Engineer: This site on the Suhb-like protein from Nautiliaceae mixes aromatic rings and charged side chains with exposed backbone. How does a nanobody cover the greasy parts while satisfying the polar ones?

The target is: MNNLSTHFVDAALCSSLKIIRALYEELNLFEEKGIGFGGDRSLNIDLIAERILVEKLSEFGNILSEEAGFIDNGKDKTIIIDPIDGSYNVSNNIPYFGTSIYLEDTVSVVVNLSNGDYFIRDENGKKFDNLFRKPFHATFRHDVILFEKAYQNPDIVKKLNDNGLKFRAPGALSLSLSYGESSKAVIYKGEIREFDIAAAKFYNKDCFWHFEDDLIVMSPKYEYLEKVVNIIKG

The starting nanobody is: QVQLQESGGGLVQAGGSLRLSCAASGSSLSNENVGWYRQAPGKQREFVAISNTQESGVAGSVKGRFTISRDNAKNTVYLQMNSLEPEDTAVYYCNVFVGARLYWGQGTQVTVSA

A model of the two together, with the target as the first chain:
């Protein structure tokens, strides 16, 4: 039965549309409201997004949220959410931010709230689509690395540059890991939190992943993963 | 809690074969990337092989000699090592990343004598 997955996806996408609407309708979106469970500052939009997700998703599981921590709904499964991935981007008018939603071992939904792209995996496989339009489909070149926290890792930046590898640091890790299926690779080095990676890791579980200490490297092609890892560690 | 147990290491002459096992408890490997790494004395840990749910890859230094496979019913990943060379002498580790935490086995020693 895929009805649970279908209902969960519908709820997640409906929530994402409500979050997008809030971006256009609410005042004081970027007012600071304290420090969230995950250790980052909370903006009002983060809390608005969390409330929307909790209201729609609580029927499907307990919730582990980057903002509120664990919310016990008396369920067997846990939903891991990052209500706004890329809060720094949205509060500075940079159009690369999303929501990350993962029903444990079952369904992932990552939505790019800035453009409507979404990434879903369930028992039927993975799907890339768009809330508002036909998604951009093409034979992508896989020429560019998405390197999150690049500016905090100048030694890795130098190694990539010395080897002629182009990268971008767009500022939303779950989005970058999701778009990684069409990139050369994704690199992240820093504190690893479940909220940041769980949904994208499930979505791209068929990609190649290297985990070592605080380093993540992922690529859709083994050859790319091996090359990038060797460059980082060499 | 996830635990990994490597086994199958030992002493073998150059040209021989060994099969390493990485058995997991506390979580299923069926949807996970599982990696094999090795560390020789005085050297950095190096990548050896990786298996995701559909494909696998091995490091260039062992290509054609090592093969990774998995048996999901036994929740185990294998590293078949053929045509072993003294340079393959190391402690071999497997790892898996689950719940935002990286889990390593304790390692199994492989020693290849000339």
């Amino acid at each position: 039965m895929n009805n649970l997955s279908t209902h969960f996806v519908d709820a997640a996408l409906c929530s994402s549309l409500k979050i997008i609407r809030a971006l256009y309708e609410e005042l004081n979106l970027f007012e600071e409201k304290g420090i969230g469970f995950g250790g980052d500052r909370s903006l009002n939009i983060d809390l608005i997004a969390e409330r929307i997700l909790v209201e729609k998703l609580s029927e499907f599981g307990n919730i582990l949220s980057e903002e509120a921590g664990f919310i016990d709904n008396g369920k067997d499964k846990t939903i891991i959410i990052d209500p706004i991935d890329g809060s720094y981007n949205v509060s500075n008018n940079i159009p690369y931010f999303g929501t990350s939603i993962y029903l444990e071992d079952t369904v992932s939904v990552v939505v790019n709230l800035s453009n409507g792209d979404y990434f879903i995996r369930d028992e039927n496989g993975k799907k890339f689509d768009n809330l508002f339009r036909k998604p951009f489909h093409a034979t992508f070149r896989h020429d560019v690395i998405l390197f999150e926290k690049a500016y905090q890792n100048p030694d890795i930046v130098k190694k990539l540059n010395d080897n002629g590898l182009k990268f971008r640091a767009p500022g939303a890790l779950s989005l970058s890991l999701s778009y990684g299926e069409s990139s050369k690779a994704v690199i992240y080095k820093g504190e690893i939190r479940e909220f940041d990676i769980a949904a994208a890791k499930f979505y791209n579980k068929d990609c190649f992943w290297h985990f070592e200490d605080d380093l993540i490297v992922m690529s859709p092609k083994y050859e790319y993963l091996e090359k990038v890892v060797n460059i980082i560690k060499g | 809690q996830v635990q990994l147990q490597e086994s199958g290491g030992g002493l073998v002459q150059a040209g021989g074969s060994l099969r390493l096992s990485c058995a997991a408890s506390g979580s299923s490997l069926s949807n996970e990337n599982v990696g094999w790494y090795r560390q020789a004395p005085g050297k950095q840990r190096e990548f050896v092989a990786i298996s995701n749910t559909q494909e696998s890859g091995v490091a260039g230094s062992v290509k054609g000699r090592f093969t990774i496979s998995r048996d999901n019913a036994k929740n185990t990943v294998y590293l078949q090592m053929n045509s072993l060379e003294p340079e393959d002498t190391a402690v071999y580790y497997c790892n898996v990343f689950v719940g935002a935490r990286l889990y390593w086995g304790q390692g199994t020693q492989v020693t290849v004598s000339a």

Analyst: All structures and binding changes here are computed, reflecting how a structure prediction model rates each variant's interface, not measurements. Numbering is sequential along each chain.

Initially, the binder's Asn33 in CDR1 and Asn52 in CDR2 hydrogen-bond to target backbone between Lys205 and Trp209. Its Glu32 forms a salt bridge with target Lys201, and CDR3 lies against target Phe211.

Engineer: The first candidate changes binder Gly57 to Tyr and Phe97 to Leu. What happens?

Analyst: Gly57 in CDR2 grazes target Phe208 and Tyr222, while Phe97 in CDR3 rests against Ile192, Ile197, Lys201 and Phe211. Predicted binding is weaker. Leucine keeps those partners and tyrosine meets both rings, but binder Ala59 loses its backbone hydrogen bond to Tyr222. Either mutation could be responsible.

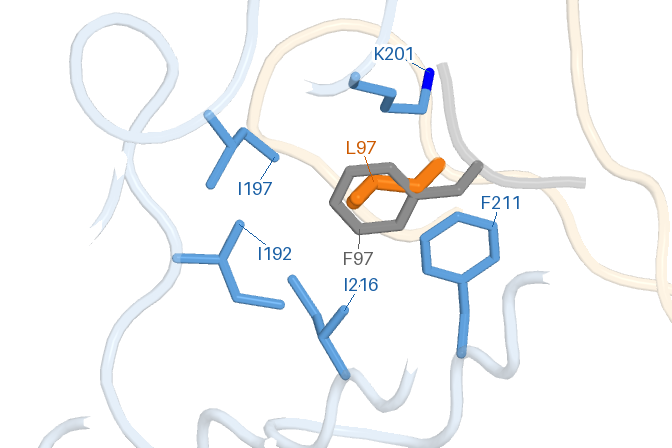
Phe97 to Leu beside target Ile192, Ile197 and Phe211, with the old side chain gray, the new orange and target residues blue. The close-ups each come from a single predicted structure, whose polar contacts are dashed; the text counts only contacts that most of the models share.

Engineer: What about Asn33 to Phe with Ile50 to Trp?

Analyst: Asn33 bonds to the backbone of target Lys205, Cys207 and Trp209; Ile50 in CDR2 touches Phe208, Trp209 and Tyr222. This is expected to be a far weaker binder. No reliable pose emerges, so lost hydrogen bonds and crowding are only plausible explanations.

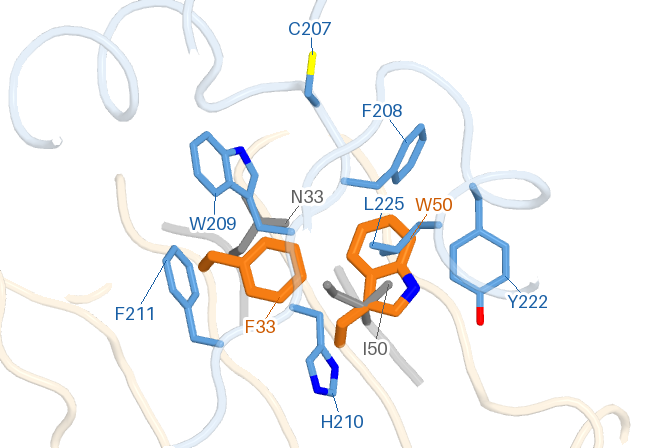
Asn33 to Phe and Ile50 to Trp near target Phe208, Trp209 and Tyr222.

Engineer: And Gln54 to Ser with Val58 to Tyr, both in CDR2?

Analyst: Gln54 hydrogen-bonds to target Asp206, and Val58's backbone to Tyr222. The pair is predicted to be tolerated, without gain, so the starting design remains the template. Serine hardly reaches Asp206, suggesting that bond is dispensable. Tyrosine keeps the backbone bond, which needs no particular side chain.

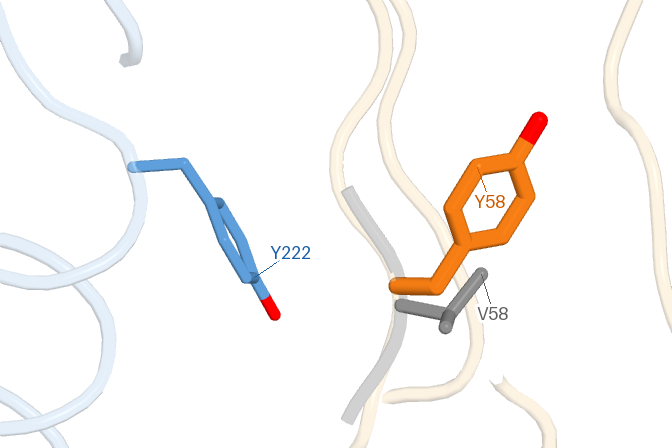
Val58 to Tyr beside target Tyr222.

Engineer: How about Asn52 to Tyr with Leu102 to His?

Analyst: Asn52 bonds to the backbone of target Asp206 and Cys207, and Leu102 in CDR3 contacts Phe211 and Glu212. Predicted binding is much weaker, and the binder cannot be placed with confidence. Tyrosine may not fit where the small amide sits, though histidine could contribute.

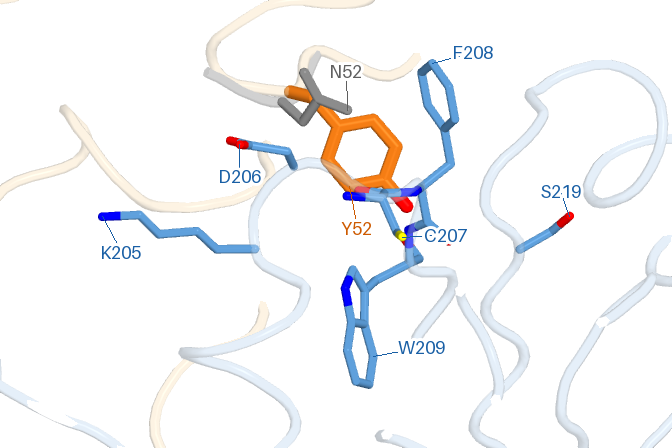
Asn52 to Tyr, laid onto the template's pose, near target Asp206 and Cys207.

Engineer: Suppose we change Phe97 to Ala and Leu102 to Arg.

Analyst: Both old residues touch target Phe211, and Phe97 also covers Ile192 and Ile197. The combination is predicted to be damaging. Arginine adds a hydrogen bond to target Asp213's backbone, but alanine reaches neither isoleucine, and that lost hydrophobic cover probably outweighs the gain.

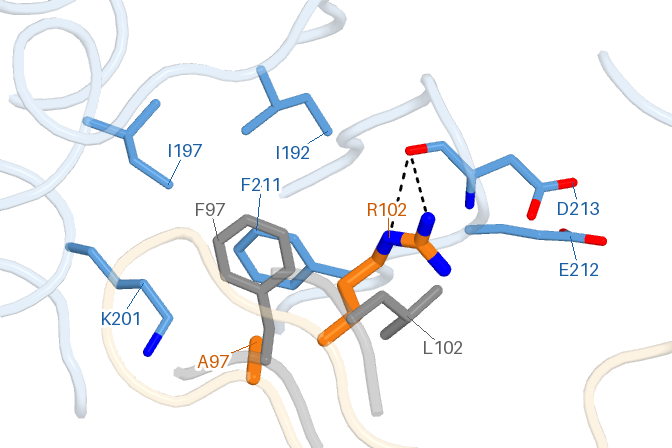
Phe97 to Ala and Leu102 to Arg near target Ile192, Ile197, Phe211 and Asp213.

Engineer: What do Thr53 to Pro and Gln54 to Thr do?

Analyst: Both old CDR2 residues hydrogen-bond to target Asp206. Predicted binding is stronger, and this candidate becomes the template. Pro53 leans on target Lys205 and Thr54 on Asp206, with neither hydrogen bond present in this model. Proline may steady the loop, but its effect isn't isolated.

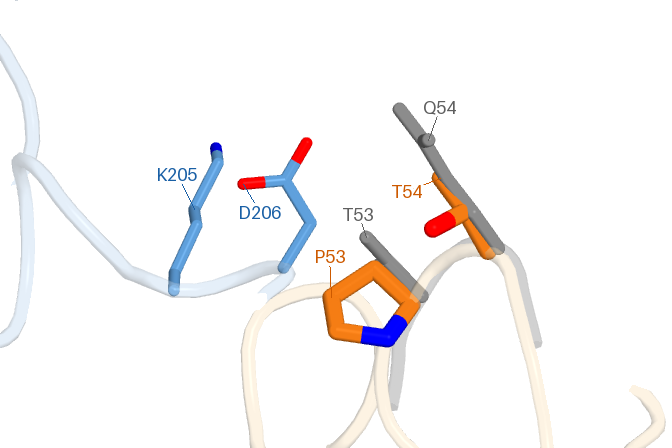
Thr53 to Pro and Gln54 to Thr beside target Lys205 and Asp206.

Engineer: On that template, what about Asn31 to Thr with Asn33 to Ser?

Analyst: Asn31 in CDR1 hydrogen-bonds to target Lys205, while Asn33 spans the backbone of Lys205, Cys207 and Trp209. A far weaker binder is expected. Thr31 preserves its contacts, but Ser33 bonds only to Trp209. Serine is probably too short to bridge that stretch.

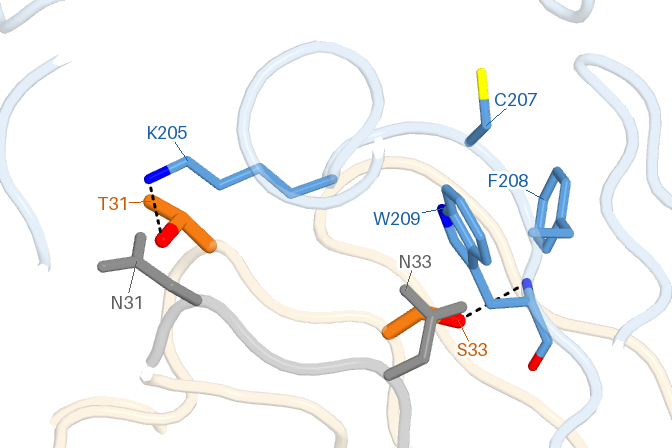
Asn31 to Thr and Asn33 to Ser near target Lys205, Cys207 and Trp209.

Engineer: And Gly57 to Val alone?

Analyst: Glycine only brushes target Phe208 and Tyr222. The mutation is predicted to be damaging. Valine presses on both rings, but binder Val58 and Ala59 lose their backbone bonds to Tyr222, and Ile50 loses touch with it. A branched side chain may push its neighbours out of position.

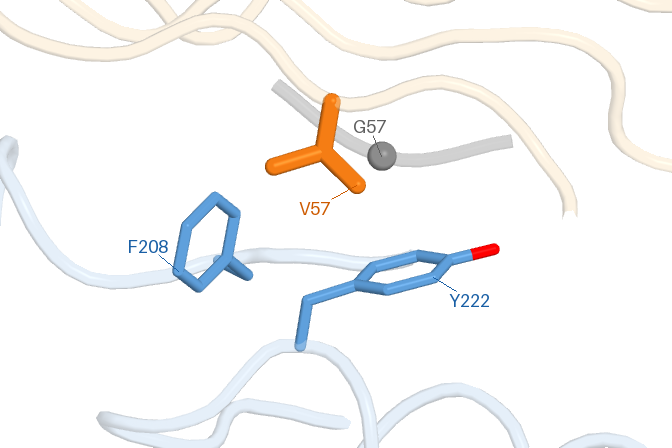
Gly57 to Val beside target Phe208 and Tyr222.

Engineer: How does Pro53 to Ile with Gly57 to Tyr fare?

Analyst: Pro53 rests on target Lys205, and Gly57 skims the same two rings. Predicted binding weakens. Ile53 adds contact with target Asp206 and Tyr57 meets Tyr222, but the binder's framework Tyr37 lets go of target His210. Bulk at 57 may again shift the fit, although losing proline could also matter.

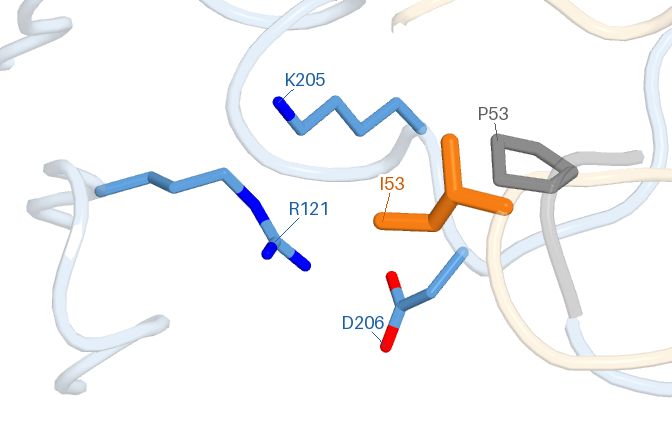
Pro53 to Ile near target Arg121, Lys205 and Asp206.

Engineer: What about Asn95 to Asp in CDR3?

Analyst: Asn95 hydrogen-bonds to target Phe211's backbone. The mutation is predicted to be advantageous and joins the template. The negatively charged Asp95 has no stable target partner, and some packing elsewhere disappears, so the contacts don't explain the gain.

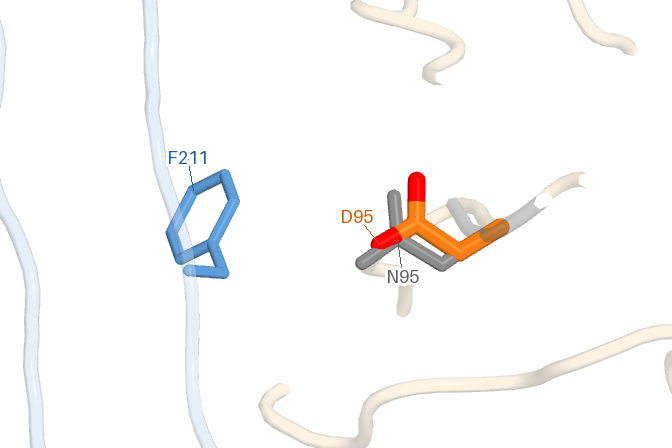
Asn95 to Asp near target Phe211.

Engineer: Then Glu55 to Asp with Val58 to Leu?

Analyst: Glu55 in CDR2 lies against target Phe208, and Val58's backbone bonds to Tyr222. This is expected to be a stronger binder, and both mutations enter the template. The shorter acid and larger hydrophobic residue keep the same contacts, leaving the cause unclear.

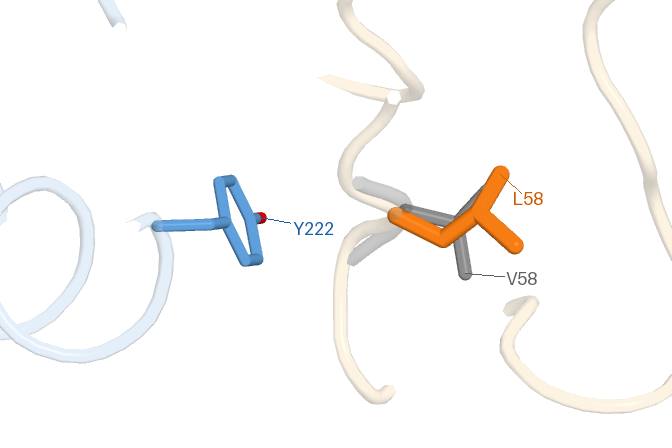
Val58 to Leu beside target Tyr222.

Engineer: What follows from Ser56 to Gly with Phe97 to Tyr?

Analyst: Ser56 in CDR2 scarcely meets target Phe208; Phe97 covers Ile192, Ile197 and Phe211. Predicted binding is weaker. Gly56 stays marginal, while Tyr97 loses Ile197. A hydroxyl may suit this greasy patch poorly, or glycine may loosen CDR2.

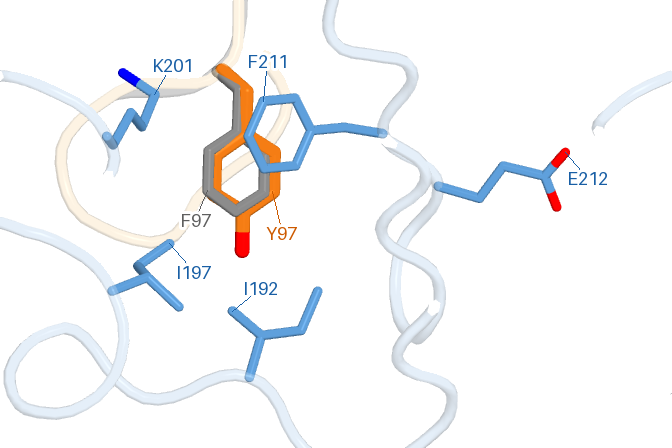
Phe97 to Tyr near target Ile192, Ile197 and Phe211.

Engineer: And Pro53 to Thr with Phe97 to Leu?

Analyst: Pro53 touches target Lys205, and Phe97 fills that same patch. The pair is predicted to be severely damaging. Thr53 gains a bond to Lys205's backbone, but Leu97 loses both isoleucines. Leucine keeps them in the first candidate, so its fit seems to depend on context, and removing proline may add to the cost.

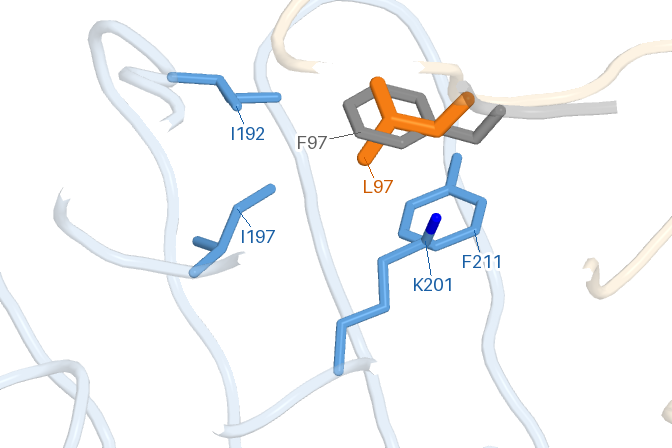
Phe97 to Leu near target Ile192, Ile197, Lys201 and Phe211.

Engineer: What does Asn52 to Tyr do by itself?

Analyst: Asn52 holds the backbone of target Asp206 and Cys207. Predicted binding is far weaker. The nanobody adopts a different pose, with Tyr52 against target Val54, Ser58 and Asn73, hydrogen-bonding to the last. This suggests the ring cannot replace the amide in the original arrangement.

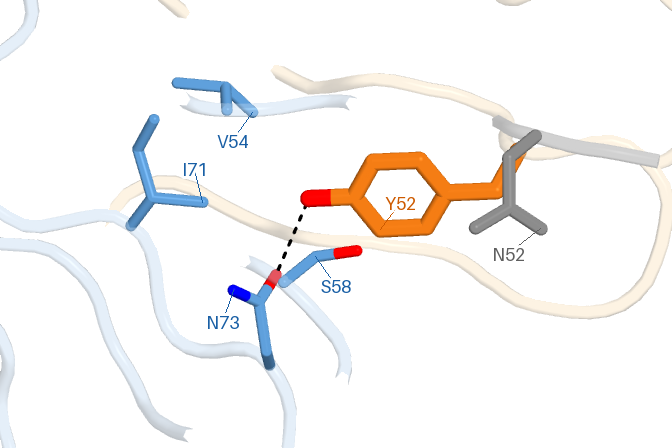
Asn52 to Tyr, with the old binder laid onto the new pose, near target Val54, Ser58 and Asn73.

Engineer: How about Asn33 to Ser with Leu58 to Lys?

Analyst: Asn33 bridges the target backbone around Cys207, and Leu58's backbone bonds to Tyr222. A much weaker binder is expected, with no dependable pose. Both candidates carrying Ser33 fare badly, which points toward the missing amide without clearing lysine.

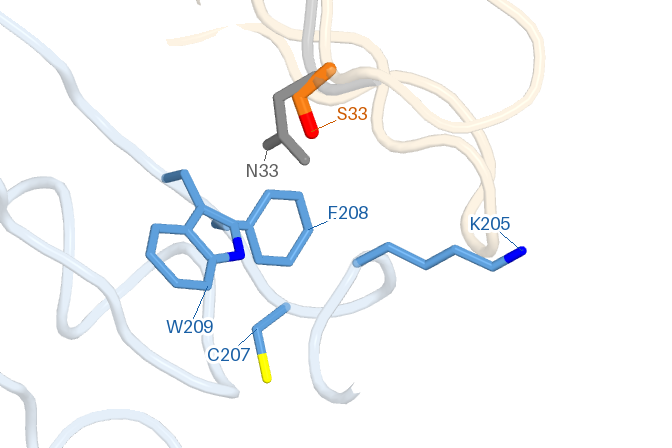
Asn33 to Ser, laid onto the template's pose, near target Lys205, Cys207 and Trp209.

Engineer: Which design comes out best overall?

Analyst: The one carrying Thr53 to Pro, Gln54 to Thr, Glu55 to Asp, Val58 to Leu and Asn95 to Asp. Its predicted binding is far stronger than the starting design's, with a confidently modelled interface in which Thr54 does hydrogen-bond to target Asp206.

Its sequence is: QVQLQESGGGLVQAGGSLRLSCAASGSSLSNENVGWYRQAPGKQREFVAISNPTDSGLAGSVKGRFTISRDNAKNTVYLQMNSLEPEDTAVYYCDVFVGARLYWGQGTQVTVSA

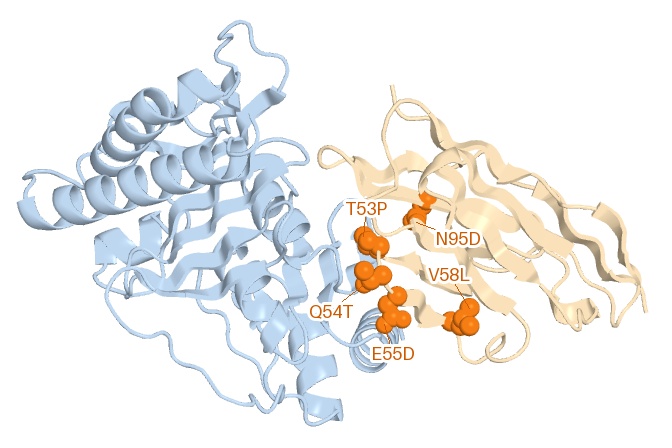
The final complex, with the target pale blue, the binder pale orange and the mutated side chains as orange spheres.

Engineer: So what does this target want from a binder?

Analyst: The predictions favor small amides at binder positions 33 and 52 to pair with exposed target backbone, and phenylalanine at 97 to cover target Ile192, Ile197 and Phe211. Around these, they favor Pro53 with Thr54, Asp55 with Leu58, and Asp95, for less certain reasons. They argue against aromatic rings at 33 or 52, serine at 33, bulk in place of Gly57, and smaller or more polar residues at 97, though the evidence at 33 and 97 comes only from paired mutations.